Side-chain swaps in an antibody Fv against a KTSC domain-containing protein

The target is a KTSC domain-containing protein from Comamonadaceae: MPKTYAAPQDFSEEEYVAIPMTPVESNQVAAVGYDAARRTLSVTFTRGTGAIYQYPNCDAKLHADFMAAESKGKYFGAHVKALPFKKFKAPVAA

The starting Fv, numbered sequentially along each chain, is: VH: EVQLVQSGAEVKKPGASVKVSCKASGYTLTDDNMHWVRQAPGQGLEWIGYIYPYNGRTTYRRKFQGRVTMTADTSTSTVYMELSSLRSEDTAVYYCAREGAMIYEPGVFGYWGQGTLVTVSS VL: DVQVTQSPSSLSASVGDRVTITCRSSQSLSDDLGPNGLSWYLHKPGKAPQLLIFEASNRFSGVPDRFSGSGSGTDFTLTISSLQPEDFATYYCQQDLKLPWTFGQGTKVEIK

This is the structural model for those sequences.
């Protein structure tokens, strides 16, 4: 079934609550973070705007499997891509 | 409705500069990268570079490095592309294009300006 | 730079014909996230380019289903199953795997 895409998804109007991120080695995924208290996975990508994608309702096992994956890009595509998320602009550096 | 409205046609002499504007409406200018693409007469499309209006970050194709400058004015929802040291081969229609179809698909251009003809002649 | 090359450069066809245009990349466009970074555009004189297909095979919003894309790796095809009068235009493929983004040289589809 071919995917049909509308306009790009809007940025969240919610206040951005940062999650510490670890750079990863990948052509597509730039960094990954996890907040266990909020059960929220955070992902950034090497291309595009540098937007931060936060995925609620992700358990620690999903994060551990993501970080252990041989290919972060393939793991993201298979297990994370279809999950609900909120999109945030990266903070402007001081 | 997303619209990108560009400034009018320009005629320039070799060695001059041109500054083309692209006014965005129907979305927040600072949300996405804005790209510039040109088409010379009888030629295909050529990517020039992009600006991210949120923070002013730019990336230019190597052949335009040193001759192109892209800027954004978020208060007027407008991006600009300036090309200096013009030559006859810079004669082209210049397009602005909004990046984005999916969250990790940069370089896909769903929305384009109407184009601006820049003619460089002696 | 990644180069993409289209074939043919031009073709003549009648309304109702099946049209096939190919695009060949100088290196594989597959990436780890999923589908190939290859898009197809329609361009008419005096108009802005229009996105038809992205990720090799996905139709953009509002694009008629007579347009389809296929292929992977280095070889890609745009197919118009039944050419309509509004389809006479120049078609471009474009890769978005690596900067600089590059376009094919174009394929002009002409009536008759």
């Amino acid at each position: 079934m071919p995917k049909t895409y509308a306009a790009p998804q809007d940025f969240s109007e919610e206040e951005y609550v940062a999650i510490p991120m670890t750079p990863v080695e990948s052509n597509q995924v730039a960094a990954v973070g996890y907040d266990a208290a909020r059960r929220t996975l955070s992902v950034t990508f090497t291309r595009g705007t540098g937007a931060i994608y936060q995925y609620p309702n992700c358990d620690a096992k999903l994060h551990a499997d993501f970080m252990a994956a041989e290919s972060k890009g393939k793991y993201f595509g298979a297990h994370v891509k279809a999950l609900p998320f909120k999109k945030f602009k990266a903070p402007v550096a001081a | 409705e997303v619209q990108l409205v560009q400034s009018g046609a320009e005629v320039k002499k070799p060695g001059a500069s041109v500054k083309v504007s692209c006014k965005a409406s129907g979305y927040t200018l600072t949300d996405d990268n804005m790209h510039w693409v040109r088409q010379a007469p009888g030629q295909g499309l050529e990517w020039i570079g992009y600006i991210y209006p949120y923070n002013g970050r730019t990336t230019y194709r190597r052949k335009f490095q040193g001759r192109v400058t892209m800027t954004a004015d978020t208060s007027t929802s407008t991006v600009y592309m300036e090309l200096s040291s013009l030559r006859s081969e810079d004669t082209a229609v210049y397009y602005c294009a909004r990046e984005g179809a999916m969250i990790y698909e940069p370089g896909v251009f769903g929305y384009w300006g109407q184009g601006t003809l820049v003619t460089v002649s002696s | 730079d990644v180069q993409v090359t289209q074939s043919p450069s031009s073709l003549s066809a009648s309304v109702g014909d099946r049209v096939t245009i190919t695009c060949r990349s100088s290196q594989s466009l597959s990436d780890d996230l999923g589908p190939n970074g290859l898009s197809w555009y329609l361009h008419k004189p005096g108009k802005a380019p229009q996105l038809l297909i992205f990720e090799a095979s996905n139709r953009f919003s509002g694009v008629p289903d007579r347009f389809s894309g296929s292929g992977s790796g280095t070889d890609f095809t745009l197919t118009i199953s039944s050419l309509q009068p509004e389809d006479f235009a120049t078609y471009y493929c474009q890769q978005d795997l690596k900067l600089p983004w590059t376009f094919g040289q174009g394929t002009k589809v002409e009536i008759k």

All structures and effects described here come from computation, and none has been measured in the laboratory.

Heavy-chain Asp31 lies against target Phe11 and forms a salt bridge with target Lys89, while heavy-chain Tyr52 rests on target Thr49. What does heavy-chain p.Asp31Thr/p.Tyr52His do?

Predicted affinity decreases, so the starting Fv remains the parent sequence, on which the next round builds. The variant cannot be placed reliably on the target. Losing the charge that pairs with Lys89 is a plausible cause, though the smaller ring at 52 may contribute.

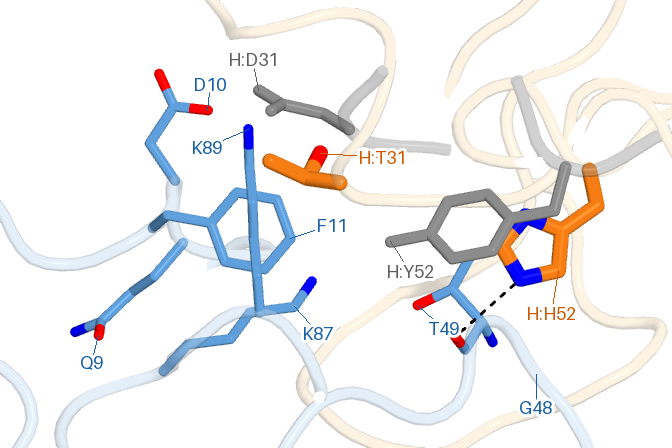
Heavy-chain p.Asp31Thr/p.Tyr52His near target Phe11, Thr49 and Lys89, with old side chains gray, new ones orange and target residues blue. The close-ups each come from a single predicted structure, whose polar contacts are dashed; the description keeps to bonds found in a majority of the models.

Heavy-chain Thr30 hydrogen-bonds to target Lys89, and light-chain Phe60 grazes target Tyr5. What follows from heavy-chain p.Thr30Glu with light-chain p.Phe60Asn?

The pair is predicted to be neutral and is not kept. Glu30 only brushes Lys89, as Asn60 does Tyr5. An acid near a lysine does not guarantee a salt bridge, and the threonine's hydrogen bond seems dispensable.

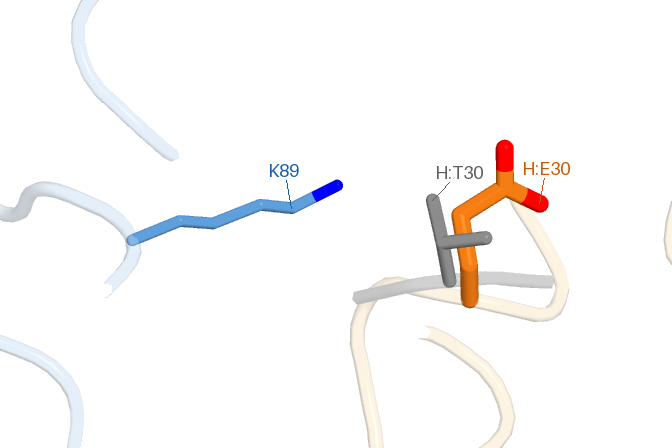
Heavy-chain p.Thr30Glu beside target Lys89.

Heavy-chain Met102 and light-chain Phe54 both sit against target Tyr5, while heavy-chain Arg98 and light-chain Ser57 skim target Pro8 and Pro2, respectively. How does heavy-chain p.Arg98His/p.Met102Phe fare with light-chain p.Phe54Glu/p.Ser57Lys?

Predicted affinity is essentially unchanged, and the parent sequence stays. Phe102 lightly touches target Ala6 and Gln9, Glu54 just reaches Tyr5, and His98 and Lys57 make no lasting contact. The original packing around Tyr5 probably contributes little.

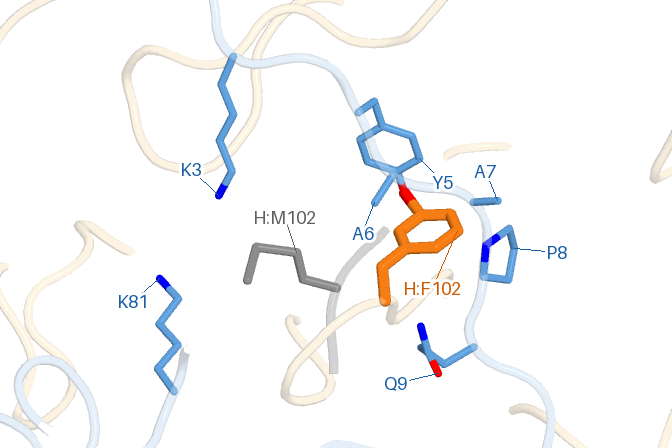
Heavy-chain p.Met102Phe near target Tyr5, Ala6 and Gln9.

Target Arg47 lies against heavy-chain Pro106 and hydrogen-bonds to the backbone of light-chain Leu97. What comes of heavy-chain p.Pro106Asp with light-chain p.Leu97His?

Predicted affinity increases, and both swaps enter the parent sequence. Asp106 nestles against target Arg47 and Gly48, making a salt bridge to the first and a hydrogen bond to the backbone of the second. His97 keeps the existing backbone bond. Elsewhere, heavy-chain Tyr54 gains a hydrogen bond to the target Ala90 backbone, heavy-chain Tyr104 meets Arg47, and heavy-chain Asn33 loses its bond to Gly48. The new charge pair is an attractive explanation, but neither swap is tested alone.

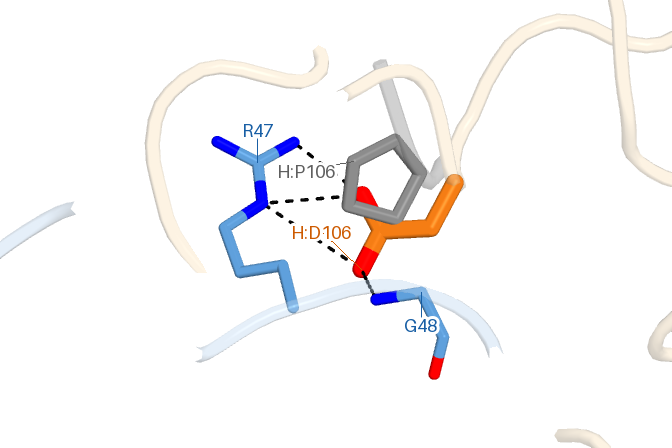
Heavy-chain p.Pro106Asp with target Arg47 and Gly48.

Besides bonding to target Ala90, heavy-chain Tyr54 leans on target Lys89 and Val92. Heavy-chain Met102 now grazes target Ala6, and light-chain Phe54 and Asn58 contact target Tyr5 and Lys3, respectively. What about heavy-chain p.Tyr54Ile/p.Met102Ile with light-chain p.Phe54Trp/p.Asn58Glu?

This variant is expected to be a much weaker binder and is set aside. No dependable bound structure emerges. Isoleucine may be unable to replace the tyrosine's broad ring and hydrogen bond, though four swaps share the blame.

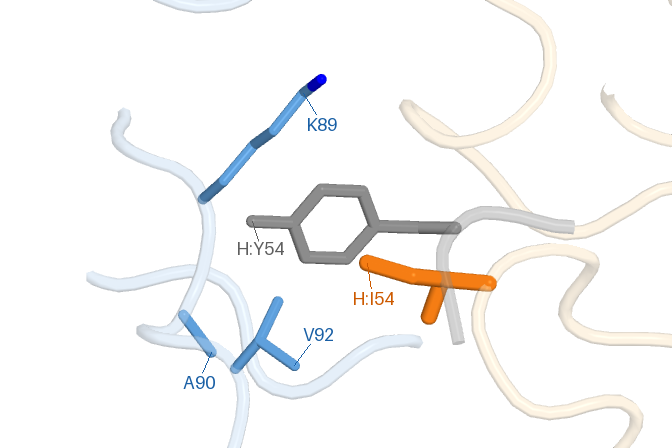
Heavy-chain p.Tyr54Ile near target Lys89, Ala90 and Val92.

Heavy-chain Thr30 and Asp31 both engage target Lys89, while heavy-chain Asn33 and Arg57 lightly touch target Gly48 and Thr49. How does heavy-chain p.Thr30Trp/p.Asp31Val/p.Asn33Gln/p.Arg57Asn compare with the parent sequence?

It is predicted to be strongly deleterious and is dropped. Its contacts are uncertain, but replacing two polar partners of Lys89 with hydrophobic residues could leave that charge poorly compensated.

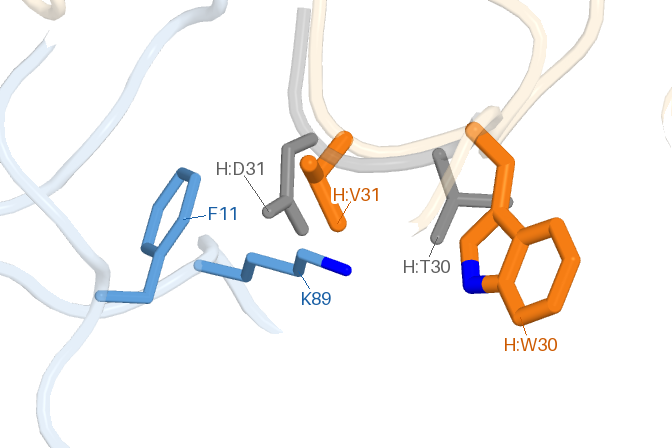
Heavy-chain p.Thr30Trp/p.Asp31Val, overlaid on the parent pose, with target Phe11 and Lys89.

Heavy-chain Asp31 and Tyr54 share target Lys89, heavy-chain Asn33 skims target Gly48 and Thr49, and light-chain Arg59 bonds backbone to backbone with target Tyr5. What is the effect of heavy-chain p.Asp31Arg/p.Asn33Gln/p.Tyr54Lys with light-chain p.Arg59Gly?

Predicted affinity decreases sharply, leaving the parent sequence in place. The modelled complex is too uncertain to read, although two new positive charges near Lys89 would plausibly repel it.

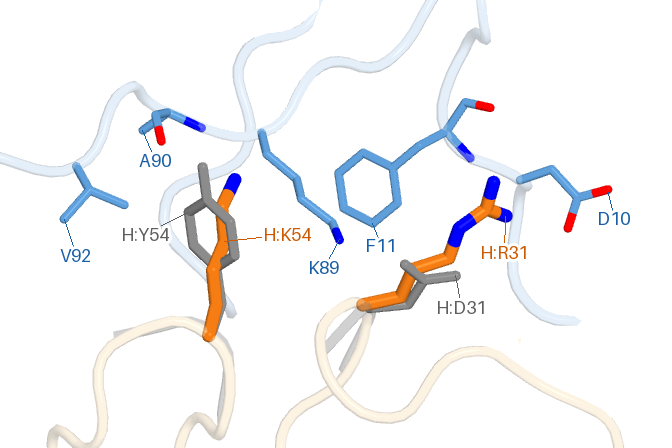
Heavy-chain p.Asp31Arg/p.Tyr54Lys, overlaid on the parent pose, near target Phe11, Lys89 and Val92.

Light-chain Leu33 fits against target Gln28, Gly73 and Phe76, and light-chain Trp101 against target Arg47. Heavy-chain Asp31 pairs with target Lys89, and heavy-chain Arg98 brushes target Pro8. What happens with heavy-chain p.Asp31Glu/p.Arg98Leu and light-chain p.Leu33Ile/p.Trp101Pro?

A far weaker binder is expected, and nothing carries forward. With no trustworthy structure, the cause stays open. Proline removes a large ring from beside Arg47 and may distort its loop, while even the conservative swaps alter reach or branching.

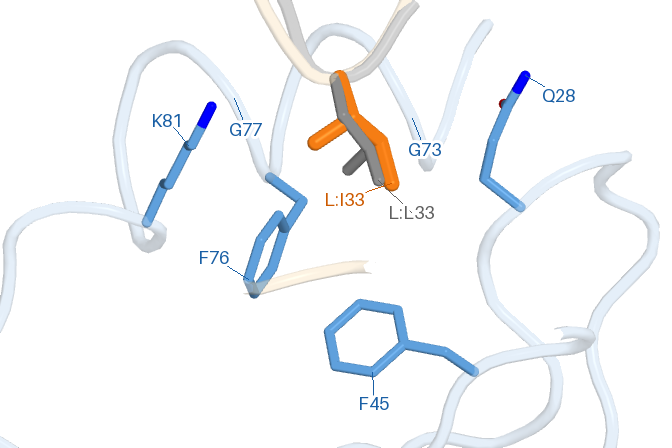
Light-chain p.Leu33Ile near target Gln28, Gly73 and Phe76.

Heavy-chain Tyr54 contacts target Lys89, Ala90 and Val92, and heavy-chain Tyr104 contacts target Gln28, Phe45 and Arg47. Where does heavy-chain p.Tyr54Gly/p.Tyr104Phe lead?

The pair is predicted to be highly deleterious and is discarded. No binding geometry is well defined. Glycine removes a whole side chain and phenylalanine only a hydroxyl, which makes position 54 the likelier cause without clearing 104.

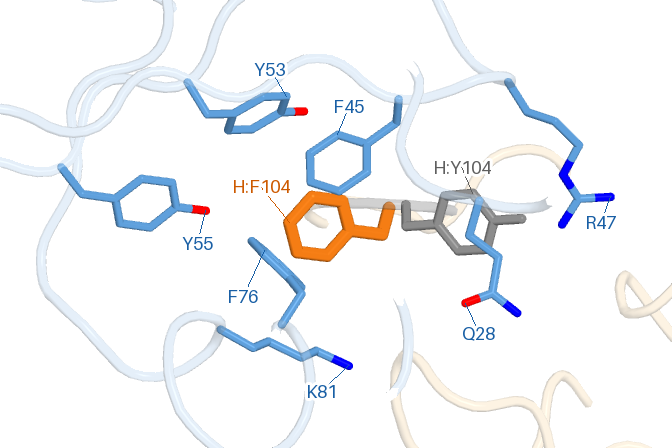
Heavy-chain p.Tyr104Phe among target Gln28, Phe45, Arg47 and Phe76.

Heavy-chain Ala101 makes glancing contact with target Ala7, Pro8 and Gln9, and heavy-chain Asp31 still meets target Phe11 and Lys89. What does heavy-chain p.Asp31Leu/p.Ala101Val bring?

Predicted affinity decreases greatly, so the parent sequence holds. New contacts cannot be assigned. Leucine might suit Phe11 but cannot form the salt bridge, and valine could crowd its neighbours.

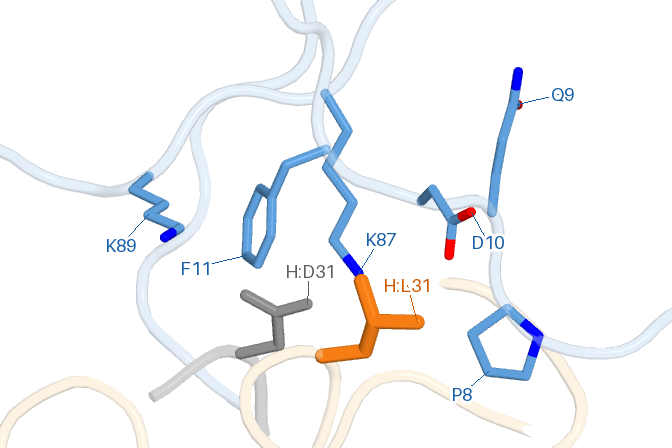
Heavy-chain p.Asp31Leu near target Phe11, Lys87 and Lys89.

Heavy-chain Gly100 just reaches target Pro8, and light-chain Gly34 has no consistent target partner. What does heavy-chain p.Gly100Asn do together with light-chain p.Gly34Leu?

Predicted affinity increases greatly, making this the parent sequence. Asn100 has no stable target contact and Leu34 only grazes target Arg47, but light-chain Asp96 gains a salt bridge to that arginine. The swapped residues' own contacts do not explain so large a gain. Replacing flexible glycines may steady or reshape the loops, and either swap could be responsible.

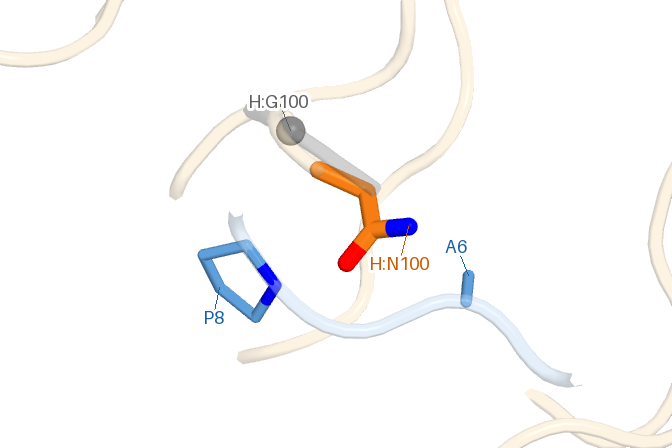
Heavy-chain p.Gly100Asn with target Ala6 and Pro8.

Heavy-chain Ile103 now sits among target Phe45, Tyr53, Phe76 and Phe85, and heavy-chain Arg57 hydrogen-bonds to the target Gly48 backbone. How does heavy-chain p.Arg57His/p.Ile103Arg fare?

It is expected to be a much weaker binder and is not adopted. His57 loses steady contact with the target. Arg103 bonds through its own backbone to Tyr53 and also bonds to the target Lys81 backbone, but retains packing only with Phe85. These polar bonds probably cannot repay the cost of bringing a charge into an aromatic patch, and the lost Arg57 bond may add to the deficit.

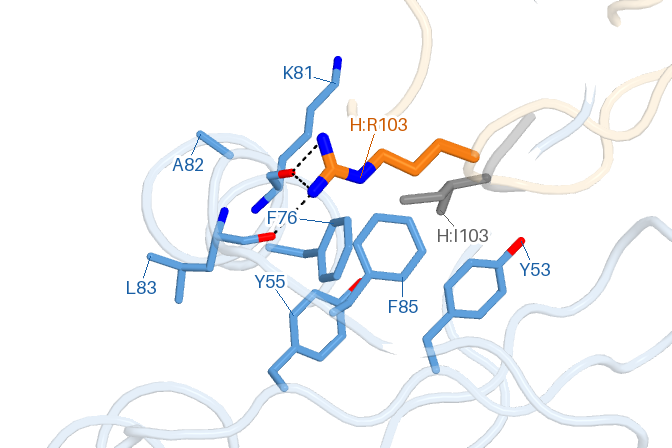
Heavy-chain p.Ile103Arg near target Tyr53, Phe76, Lys81 and Phe85.

Light-chain Asp31 rests on target Gln28, and light-chain Asp32 hydrogen-bonds to target Ser71 while touching target Gly73 and Lys74. Light-chain Arg59 and Phe60 now lack steady contacts. What follows from light-chain p.Asp31Asn/p.Asp32Tyr/p.Arg59Leu/p.Phe60Leu?

This round is predicted to be strongly deleterious, and its swaps are left behind. Asn31 and Tyr32 preserve the packing, but the Ser71 bond disappears. Leu59 stays clear of the target and Leu60 skims target Tyr5, while heavy-chain Ile103 loses its packing against target Phe45 and Phe76. Removing two acids near target Lys74 and Arg47 may weaken attraction and shift the central fit.

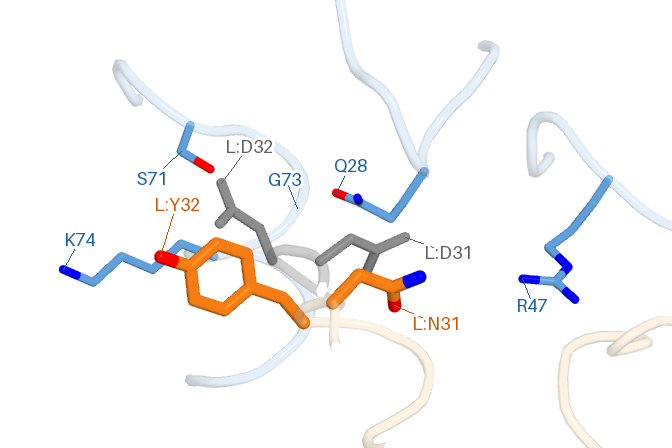
Light-chain p.Asp31Asn/p.Asp32Tyr near target Gln28, Ser71, Gly73 and Lys74.

Heavy-chain Tyr54 holds target Lys89, Ala90 and Val92, and light-chain Leu33 meets target Gln28, Phe45, Gly73 and Phe76. Heavy-chain Glu99 brushes target Gly48 and Thr49, whereas light-chain Glu55 has no regular partner. What about heavy-chain p.Tyr54Lys/p.Glu99Leu with light-chain p.Leu33His/p.Glu55Trp?

Predicted affinity decreases steeply, and the parent sequence is retained. The variant finds no convincing placement. Lysine beside Lys89 and a polar histidine against two phenylalanines are both plausible liabilities.

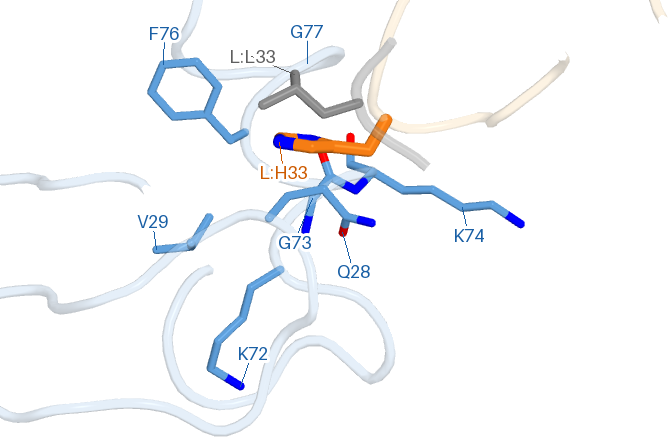
Light-chain p.Leu33His, overlaid on the parent pose, near target Gln28, Gly73 and Phe76.

Heavy-chain Asn33 grazes target Gly48 and Thr49, and light-chain His97 now only skims target Arg47. Neither heavy-chain Asn100 nor light-chain Phe54 has a steady contact. What comes of heavy-chain p.Asn33His/p.Asn100Val with light-chain p.Phe54Trp/p.His97Leu?

The combination is predicted to be beneficial and becomes the parent sequence. His33 settles against Gly48 and Thr49, Trp54 reaches target Tyr5, and the restored Leu97 bonds through its backbone to Arg47. Val100 makes no lasting contact, and heavy-chain Arg57 loses its bond to Gly48. The larger side chains at 33 and 54 may fill gaps, though individual credit cannot be assigned. Trp54 also appears in the fifth round, whose loss therefore more likely reflects the accompanying swaps.

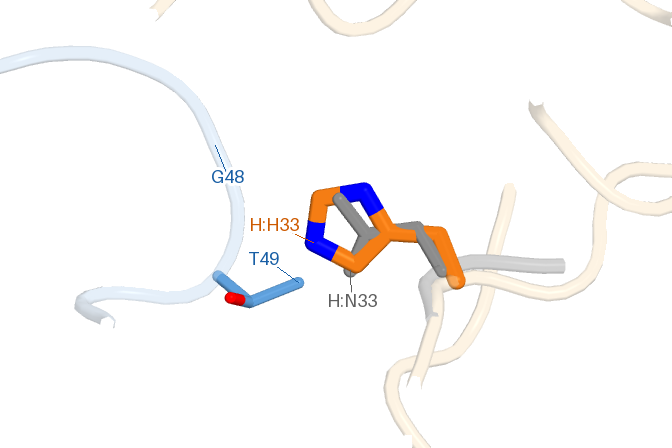
Heavy-chain p.Asn33His with target Gly48 and Thr49.

Heavy-chain Met102 now lightly touches target Tyr53, and light-chain Leu33 remains against target Gln28, Phe45, Gly73 and Phe76. What is the effect of heavy-chain p.Met102Thr with light-chain p.Leu33Phe?

A much weaker binder is expected, so neither swap is kept. Phe33 retains all four neighbours and adds a backbone hydrogen bond to target Lys81, while Thr102 grazes target Pro8 and Tyr53. However, heavy-chain Ile103 loses Phe76, and heavy-chain Tyr104 trades target Gln28 and Arg47 for Phe76 and Lys81. The bulkier ring may displace the heavy-chain loop, or threonine may reshape it from within.

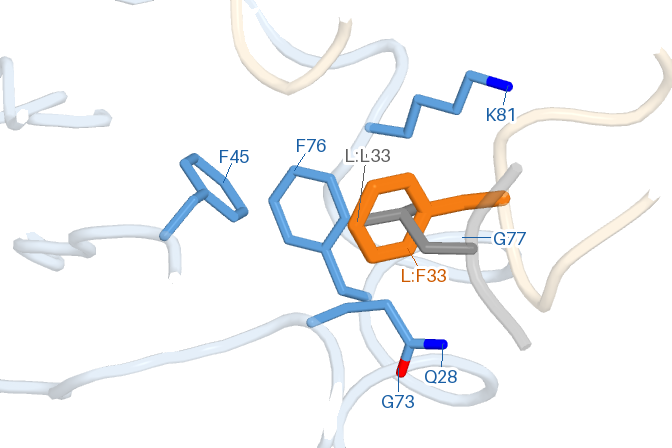
Light-chain p.Leu33Phe among target Gln28, Phe45, Phe76 and Lys81.

The best design overall comes from the fifteenth round and is expected to be a much stronger binder than the starting Fv. It carries heavy-chain p.Asn33His/p.Gly100Val/p.Pro106Asp and light-chain p.Gly34Leu/p.Phe54Trp.

Its sequence is: VH: EVQLVQSGAEVKKPGASVKVSCKASGYTLTDDHMHWVRQAPGQGLEWIGYIYPYNGRTTYRRKFQGRVTMTADTSTSTVYMELSSLRSEDTAVYYCAREVAMIYEDGVFGYWGQGTLVTVSS VL: DVQVTQSPSSLSASVGDRVTITCRSSQSLSDDLLPNGLSWYLHKPGKAPQLLIWEASNRFSGVPDRFSGSGSGTDFTLTISSLQPEDFATYYCQQDLKLPWTFGQGTKVEIK

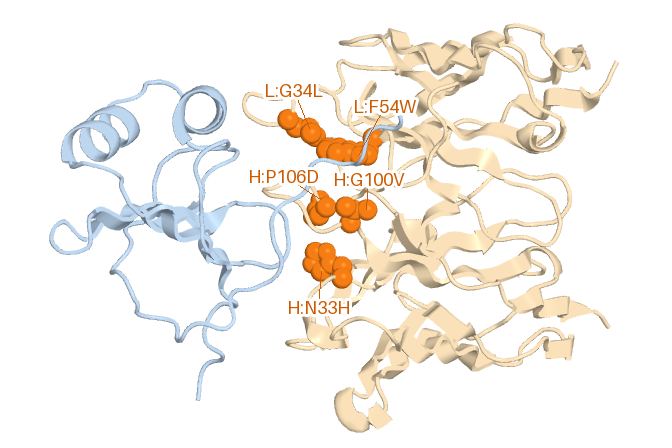
The whole final complex, with the target pale blue, the Fv pale orange and side chains that differ from the start as orange spheres.

Because every round combines swaps, preferences at single positions are inferences. The predictions favor aliphatic side chains at heavy-chain Ile103 and light-chain Leu33, alongside the ring of heavy-chain Tyr104, against the aromatic patch around target Phe45 and Phe76. They favor acids facing the target's basic residues: heavy-chain Asp106 and light-chain Asp96 at Arg47, heavy-chain Asp31 at Lys89, and light-chain Asp32 near Ser71 and Lys74. Rings suit the surrounding sites, with heavy-chain Tyr54 on target Lys89 and Val92, heavy-chain His33 and Tyr52 by target Thr49, and light-chain Trp54 at the more tolerant target Tyr5.

The predictions also favor replacing the glycines at heavy-chain 100 and light-chain 34, at least as a pair. They argue against charge or extra bulk in the aromatic patch, stripping the acids from light-chain 31 and 32, and replacing heavy-chain Asp31 or Tyr54, since every variant lacking either has lower predicted affinity.